Researcher: The target is the DC-UbP/UBTD2 N-terminal domain-containing protein from the CS clade.

Target sequence: MGCASSTPVEEGTTGSNPFDALPAKEKPTKQYARPKWKSQEPMTLSQLQKKREEFWDTQPHYGGDRNIWDALKAACEADQETAKLLIESAGIIVAAHDMTVCYDERGAKYELPKYVLSEPVNLAKDQ

Starting binder: GRAARRIRRLFRRVVRLLVRAVARLAGRPGLRRAKRYFRELVRVYLRFGSQPGMTEAEIRRYLRQFRRLFRRFRRFVRREFRLAQ

Computed backbone of the complex, before any changes:
């Protein structure tokens, strides 16, 4: 049955899987996965970065806590481990598989377009 | 103001320092404590600006507190980098 696991806190199998040995909190989760997407027209990295800057500069004017927006920007720009720590430390709740919908502890909603979360699959070369 | 912009600049430095710590201290016990410093700094940062109508003096006190905490975090991480060499 499921309690045959040799790892401490998880029901498991008789096999030895490295992930079965880890605490549940340290296992990778899909909650912080970055979305795959294709831009309608190919864009360069420079164009993407400009589009991202415009998003981050304008969104706090329409609502939400400026400091939560700052934490979300930092999380989007960081590696996955740092992003997870930022999100958890800030009390941000990720409601979608790919970080596109987040809430703060007061219930304010933060919607992140795919282009701030990942590069499109059809990124064009810069000059 | 100027003090608020300085706090935001320091926050960016805090994040950059943690990114380096995660990369360079992977698997070492010092990383856990670096993460605790980081969590405290994030909490102080979020408390800054959470109340409307903060006076300039209050903002300057937050800057001093945040700067002090950042210096302790940086000192700790730099020591851990030297120990990891």
């Amino acid at each position: 049955m499921g309690c045959a696991s040799s790892t401490p806190v998880e029901e498991g199998t008789t096999g030895s899987n490295p992930f079965d040995a880890l605490p549940a909190k340290e296992k990778p989760t899909k909650q912080y996965a970055r979305p795959k997407w294709k831009s309608q027209e190919p864009m360069t990295l420079s164009q993407l970065q400009k589009k991202r800057e415009e998003f981050w500069d304008t969104q706090p004017h329409y609502g939400g806590d400026r400091n939560i927006w700052d934490a979300l920007k930092a999380a989007c720009e960081a590696d996955q481990e740092t992003a997870k720590l930022l999100i958890e430390s800030a009390g941000i709740i990720v409601a979608a598989h790919d970080m596109t919908v987040c809430y703060d502890e007061r219930g304010a909603k933060y919607e992140l377009p795919k282009y701030v979360l990942s590069e499109p699959v059809n990124l064009a070369k810069d000059q | 103001g100027r003090a608020a912009r300085r706090i935001r600049r320091l926050f960016r430095r805090v994040v950059r320092l943690l990114v380096r710590a995660v990369a360079r201290l992977a698997g070492r016990p010092g990383l856990r404590r670096a993460k605790r410093y980081f969590r405290e700094l994030v909490r102080v940062y979020l408390r800054f600006g959470s109340q409307p109508g903060m006076t300039e003096a209050e903002i300057r006190r937050y800057l001093r507190q945040f700067r002090r905490l950042f210096r302790r975090f940086r000192r700790f991480v730099r020591r851990e980098f030297r120990l990891a060499q």

Modeller: Every structure and change in binding here is predicted by a computational model, not measured.

Researcher: What does p.Val19Gln + p.Arg39Val do to the binder?

Modeller: It comes out far ahead in the prediction and becomes the working design. On helix 1, Gln19 keeps valine's contact with target Thr82, reaches Ala78 and hydrogen-bonds to the Asp79 backbone, which valine's side chain cannot do. On helix 2, Val39 lies against target Leu85 and Ser89 as arginine did, while binder Leu18 loses touch with Leu85. Either substitution could account for the gain.

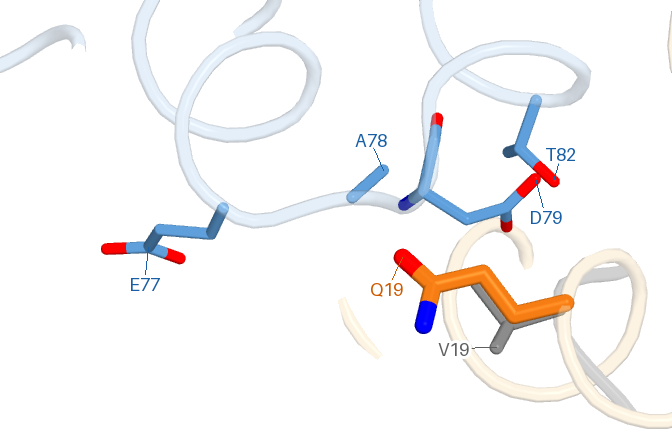
Binder p.Val19Gln, old side chain gray and new orange, with target Glu77, Ala78, Asp79 and Thr82 in blue. Each close-up shows one of several predicted models, with close polar atoms joined by dashes; the text counts only contacts that most of the models share.

Researcher: How does p.Val15Ile + p.Val39Trp compare with that?

Modeller: The calculation disfavors it. The binder sits differently: position 15, on helix 1, trades target Ala74 for Leu85 and Leu86, while position 39 moves to target Asn67 and Ala71. The extra bulk may not fit the earlier arrangement, and both valines stay.

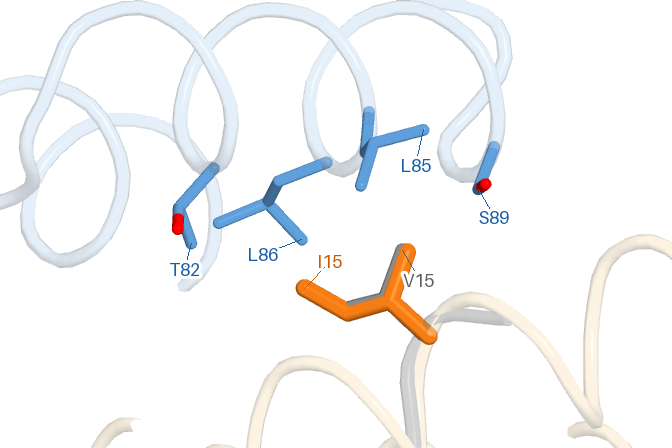
Binder p.Val15Ile near target Thr82, Leu85, Leu86 and Ser89, with the old binder superimposed on the new pose.

Researcher: And p.Phe11Met + p.Leu18Lys?

Modeller: That variant falls far behind in the prediction, with no reliable placement on the target. In the working design, these helix 1 residues touch target Ala71 and Thr82, respectively. Losing an aromatic ring or putting a charge into a packed position could each be responsible.

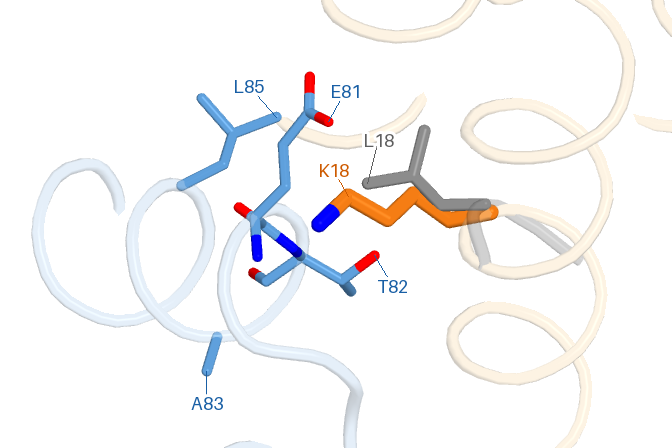
Binder p.Leu18Lys, overlaid on the earlier pose, with target Glu81, Thr82, Ala83 and Leu85.

Researcher: What about p.Ser50Ala?

Modeller: It comes out about level. Neither serine nor alanine at this helix 2 position makes a consistent target contact, which may explain the indifference. The working design keeps Ser50.

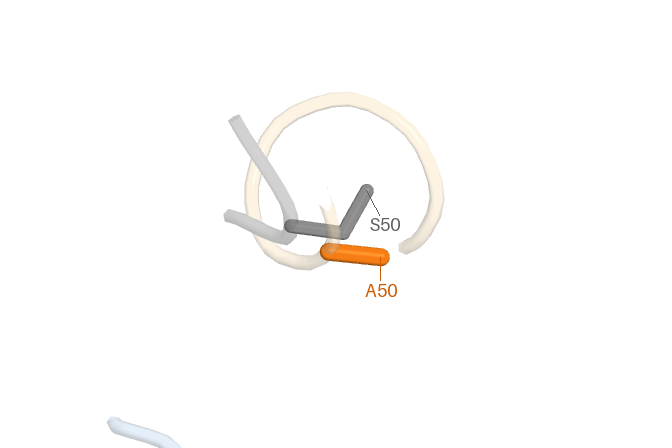
Binder p.Ser50Ala, with no target residue near enough to draw.

Researcher: How does p.Val22Arg + p.Gly49Leu fare?

Modeller: It is strongly disfavored, and its position on the target is uncertain. Binder Val22, on helix 1, rests against target Glu81, while Gly49, on helix 2, only grazes target Asp65 and Asn67. Arginine could in principle pair with glutamate, but either larger side chain may lack room.

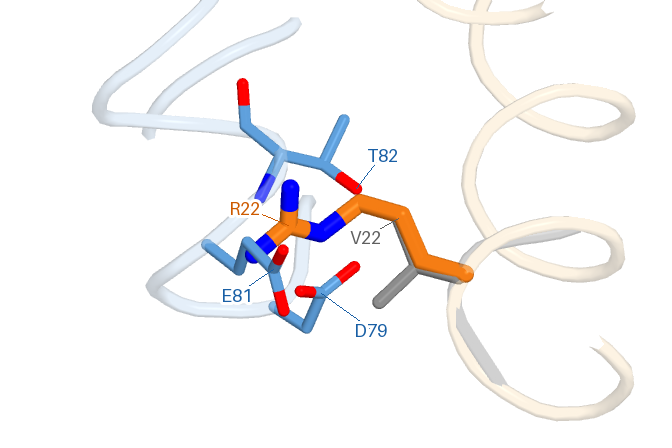
Binder p.Val22Arg, overlaid on the earlier pose, with target Asp79, Glu81 and Thr82.

Researcher: What happens with p.Gln19Glu + p.Val39Ile?

Modeller: The prediction puts it behind. Binder Glu19 retains the backbone hydrogen bond but brings a negative charge close to target Asp79. Binder Ile39 keeps valine's partners, and Arg8 gains a salt bridge to target Asp70. Repulsion at position 19 is a plausible cause, though isoleucine may contribute.

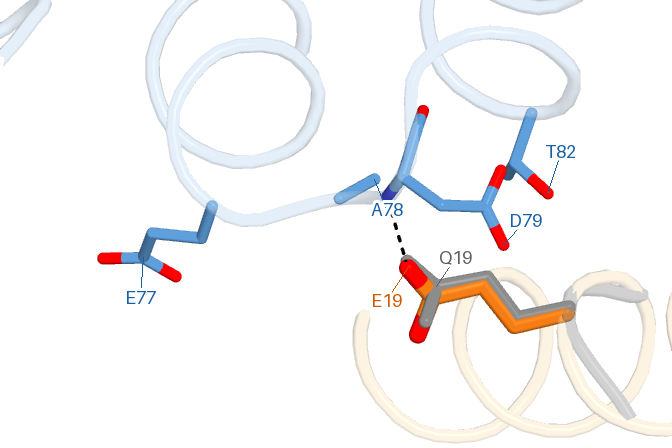
Binder p.Gln19Glu near target Glu77, Ala78, Asp79 and Thr82, with the old binder superimposed on the new pose.

Researcher: And p.Arg8Lys on its own?

Modeller: It comes out far behind. On helix 1, lysine remains near the like charge of target Arg66, but also leans on target Asp70 and forms a salt bridge with it. Elsewhere, binder Val39 loses contact with target Leu85. These mixed changes do not readily explain so large a drop.

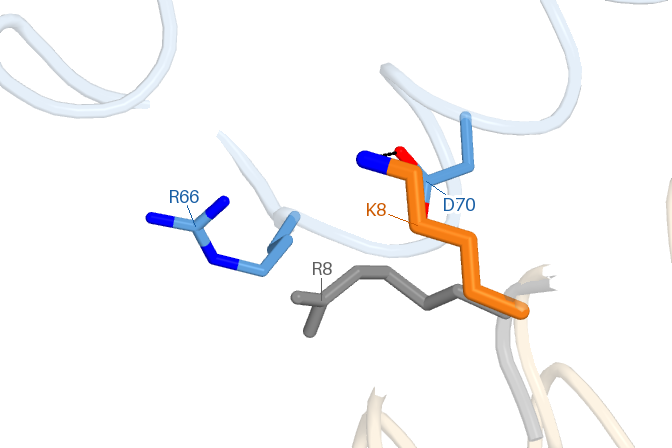
Binder p.Arg8Lys beside target Arg66 and Asp70.

Researcher: What comes of p.Leu18Ala + p.Tyr45Met?

Modeller: The calculation heavily disfavors it and gives no dependable complex. Binder Tyr45, on helix 2, lies against target Asn67 and Asp70, with a backbone hydrogen bond to the former and another hydrogen bond to the latter. Methionine lacks the ring and hydroxyl, while alanine shortens the side chain that meets target Thr82. Either loss could matter.

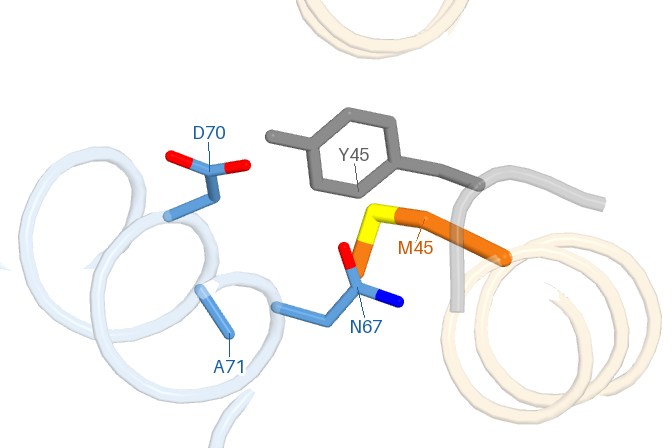
Binder p.Tyr45Met with target Asn67, Asp70 and Ala71.

Researcher: Where does p.Phe11Val + p.Leu46Ser land?

Modeller: Far behind in the prediction, without a trustworthy pose. Binder Phe11 ordinarily meets target Ala71, and Leu46, on helix 2, meets target Asn67 and Ala90. Both substitutions remove nonpolar surface, probably loosening the packing, but their effects cannot be separated here.

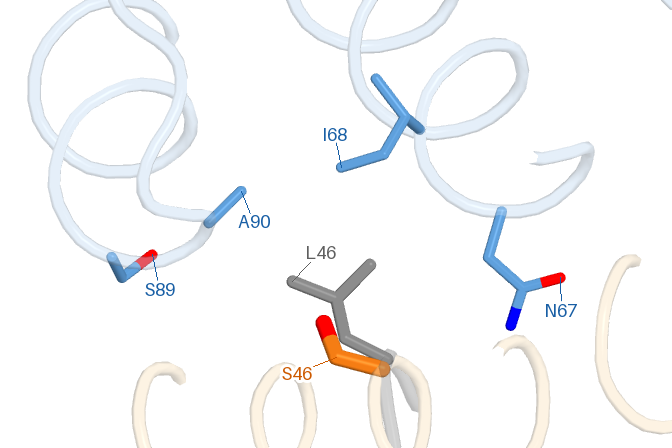
Binder p.Leu46Ser, overlaid on the earlier pose, with target Asn67, Ile68, Ser89 and Ala90.

Researcher: How about p.Lys35Trp?

Modeller: It is disfavored by a wide margin, and no clear placement emerges. Lys35, on helix 2, forms a salt bridge with target Glu81 and lies along Leu85. Lysine offers both a charged tip and a flexible hydrocarbon stem, which the bulky, neutral tryptophan probably cannot replace.

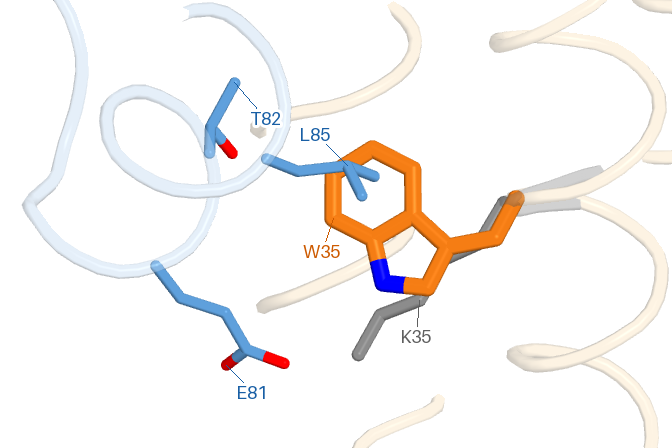
Binder p.Lys35Trp, overlaid on the earlier pose, with target Glu81, Thr82 and Leu85.

Researcher: What does p.Leu46Gly do?

Modeller: It drops far behind, leaving the modelled complex uncertain. Glycine removes the side chain that touches target Asn67 and Ala90, and its flexibility may also destabilize helix 2.

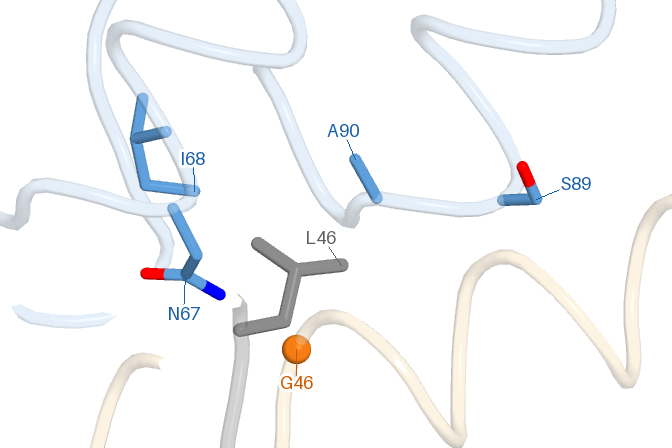
Binder p.Leu46Gly with target Asn67, Ile68, Ser89 and Ala90.

Researcher: And p.Leu46Ile?

Modeller: The calculation favors it, so Ile46 joins Gln19 and Val39 in the working design. Isoleucine preserves the contacts with target Asn67 and Ala90 and adds Ile68. It has leucine's size and nonpolar character, so its different branching seems to fit this patch better.

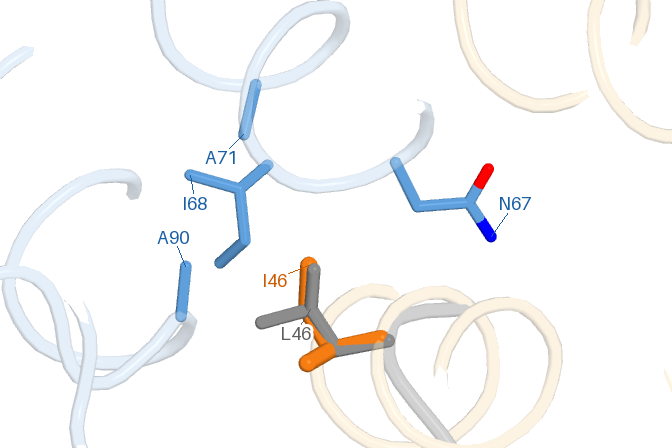
Binder p.Leu46Ile near target Asn67, Ile68, Ala71 and Ala90, with the old binder superimposed on the new pose.

Researcher: From there, what about p.Ile46Asp?

Modeller: That comes out far behind and cannot be placed with confidence. Aspartate would put a short, charged side chain where isoleucine meets nonpolar target Ile68 and Ala90. Shedding water from that charge is likely to be costly.

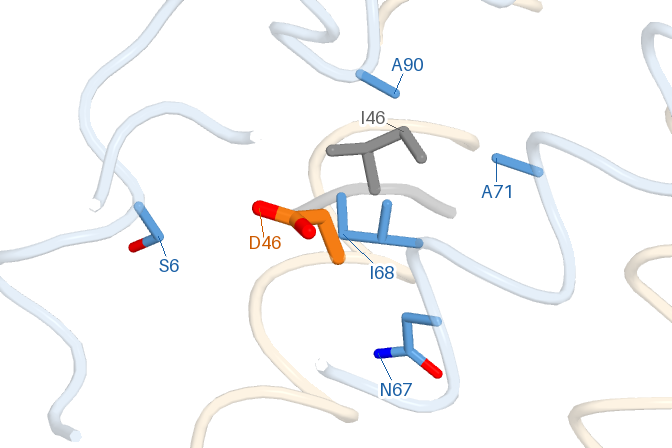
Binder p.Ile46Asp with target Ser6, Asn67, Ile68, Ala71 and Ala90.

Researcher: How does p.Gln19Lys + p.Gly49Val compare?

Modeller: It is sharply disfavored, with no settled arrangement. In the working design, Gln19 now touches target Ala78 and Thr82 without its earlier hydrogen bond, and lysine may suit that spot poorly. Valine might crowd target Asp65 and Asn67. Both variants replacing binder Gly49 fare badly, but neither isolates it.

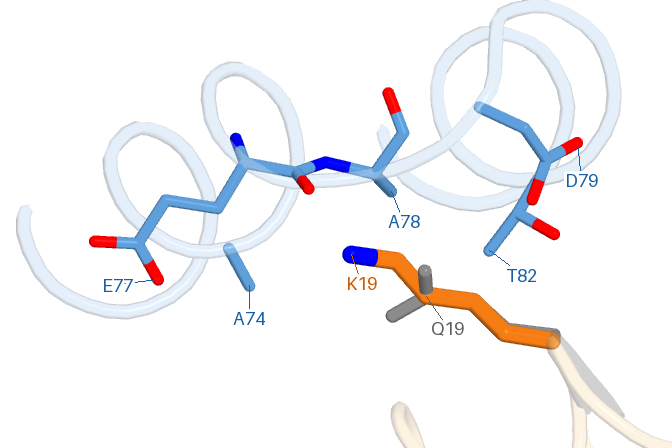
Binder p.Gln19Lys, overlaid on the earlier pose, with target Ala74, Glu77, Ala78, Asp79 and Thr82.

Researcher: What is the result for p.Lys35Gln?

Modeller: The prediction places it far behind. Glutamine still touches target Leu85, but a hydrogen bond replaces the salt bridge to Glu81. A new contact between binder Val15 and target Leu86 does not compensate. Together with the tryptophan variant, this suggests that the positive charge matters.

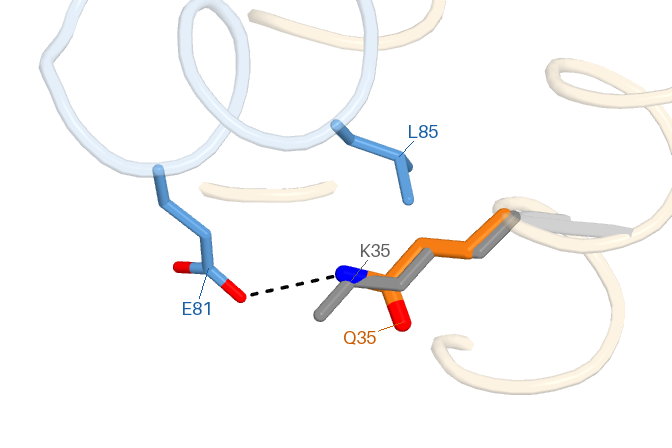
Binder p.Lys35Gln near target Glu81 and Leu85, with the old binder superimposed on the new pose.

Researcher: And p.Phe11Leu + p.Arg43Phe?

Modeller: The calculation strongly disfavors it and finds no reliable fit. Binder Phe11 now spans target Asp70, Ala71 and Leu86, which leucine may cover less well. Binder Arg43, on helix 2, merely brushes target Ser89, so phenylalanine there could leave a nonpolar ring exposed. Either may be responsible.

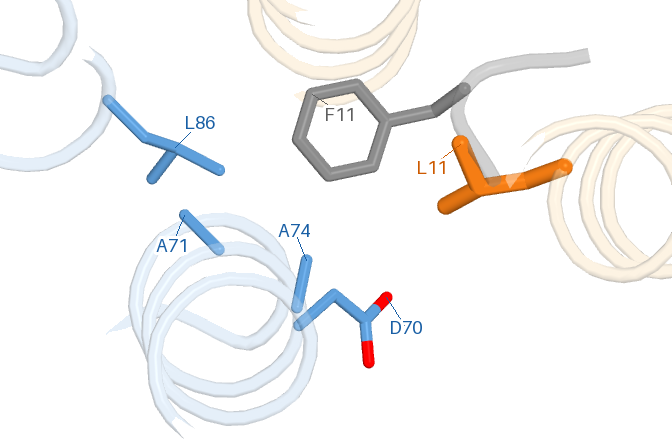
Binder p.Phe11Leu with target Asp70, Ala71, Ala74 and Leu86.

Researcher: Which design is best overall?

Modeller: The one carrying p.Val19Gln + p.Arg39Val + p.Leu46Ile, which comes out far ahead of the start and has a confidently predicted interface.

Its sequence: GRAARRIRRLFRRVVRLLQRAVARLAGRPGLRRAKRYFVELVRVYIRFGSQPGMTEAEIRRYLRQFRRLFRRFRRFVRREFRLAQ

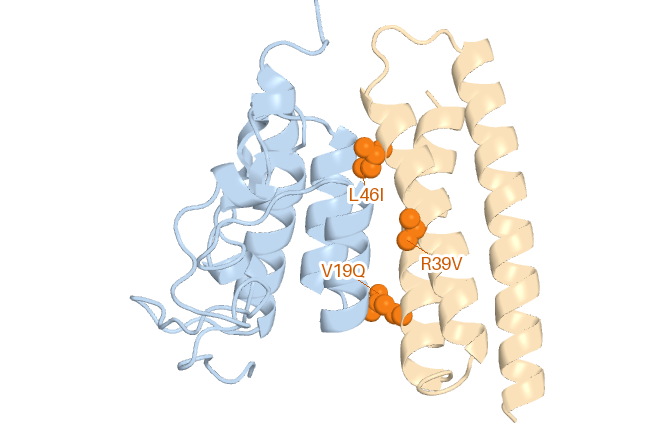
The final complex, target pale blue and binder pale orange, with side chains that differ from the start as orange spheres.

Researcher: What does this target want from a binder?

Modeller: The predictions favor two helices covering target Ala71, Ala74, Leu85, Leu86 and Ala90 with nonpolar side chains, flanked by polar contacts. The clearest preferences come from single substitutions in the binder: isoleucine at 46, lysine at 35 opposite target Glu81, and arginine over lysine at 8, for reasons that remain unclear.

Paired substitutions give weaker support for neutral, polar Gln19, compact Val15, Val22 and Val39, nonpolar Leu18, aromatic Phe11, hydrogen-bonding Tyr45 and tiny Gly49. Binder Phe38 and Val42 also carry the modelled interface around target Leu86, but no variant tests them.

The calculation argues against glycine or aspartate at binder position 46 and against losing the charge at 35. More tentatively, it disfavors an acid beside target Asp79, extra bulk at the compact positions, and smaller replacements for the interface's aromatic residues.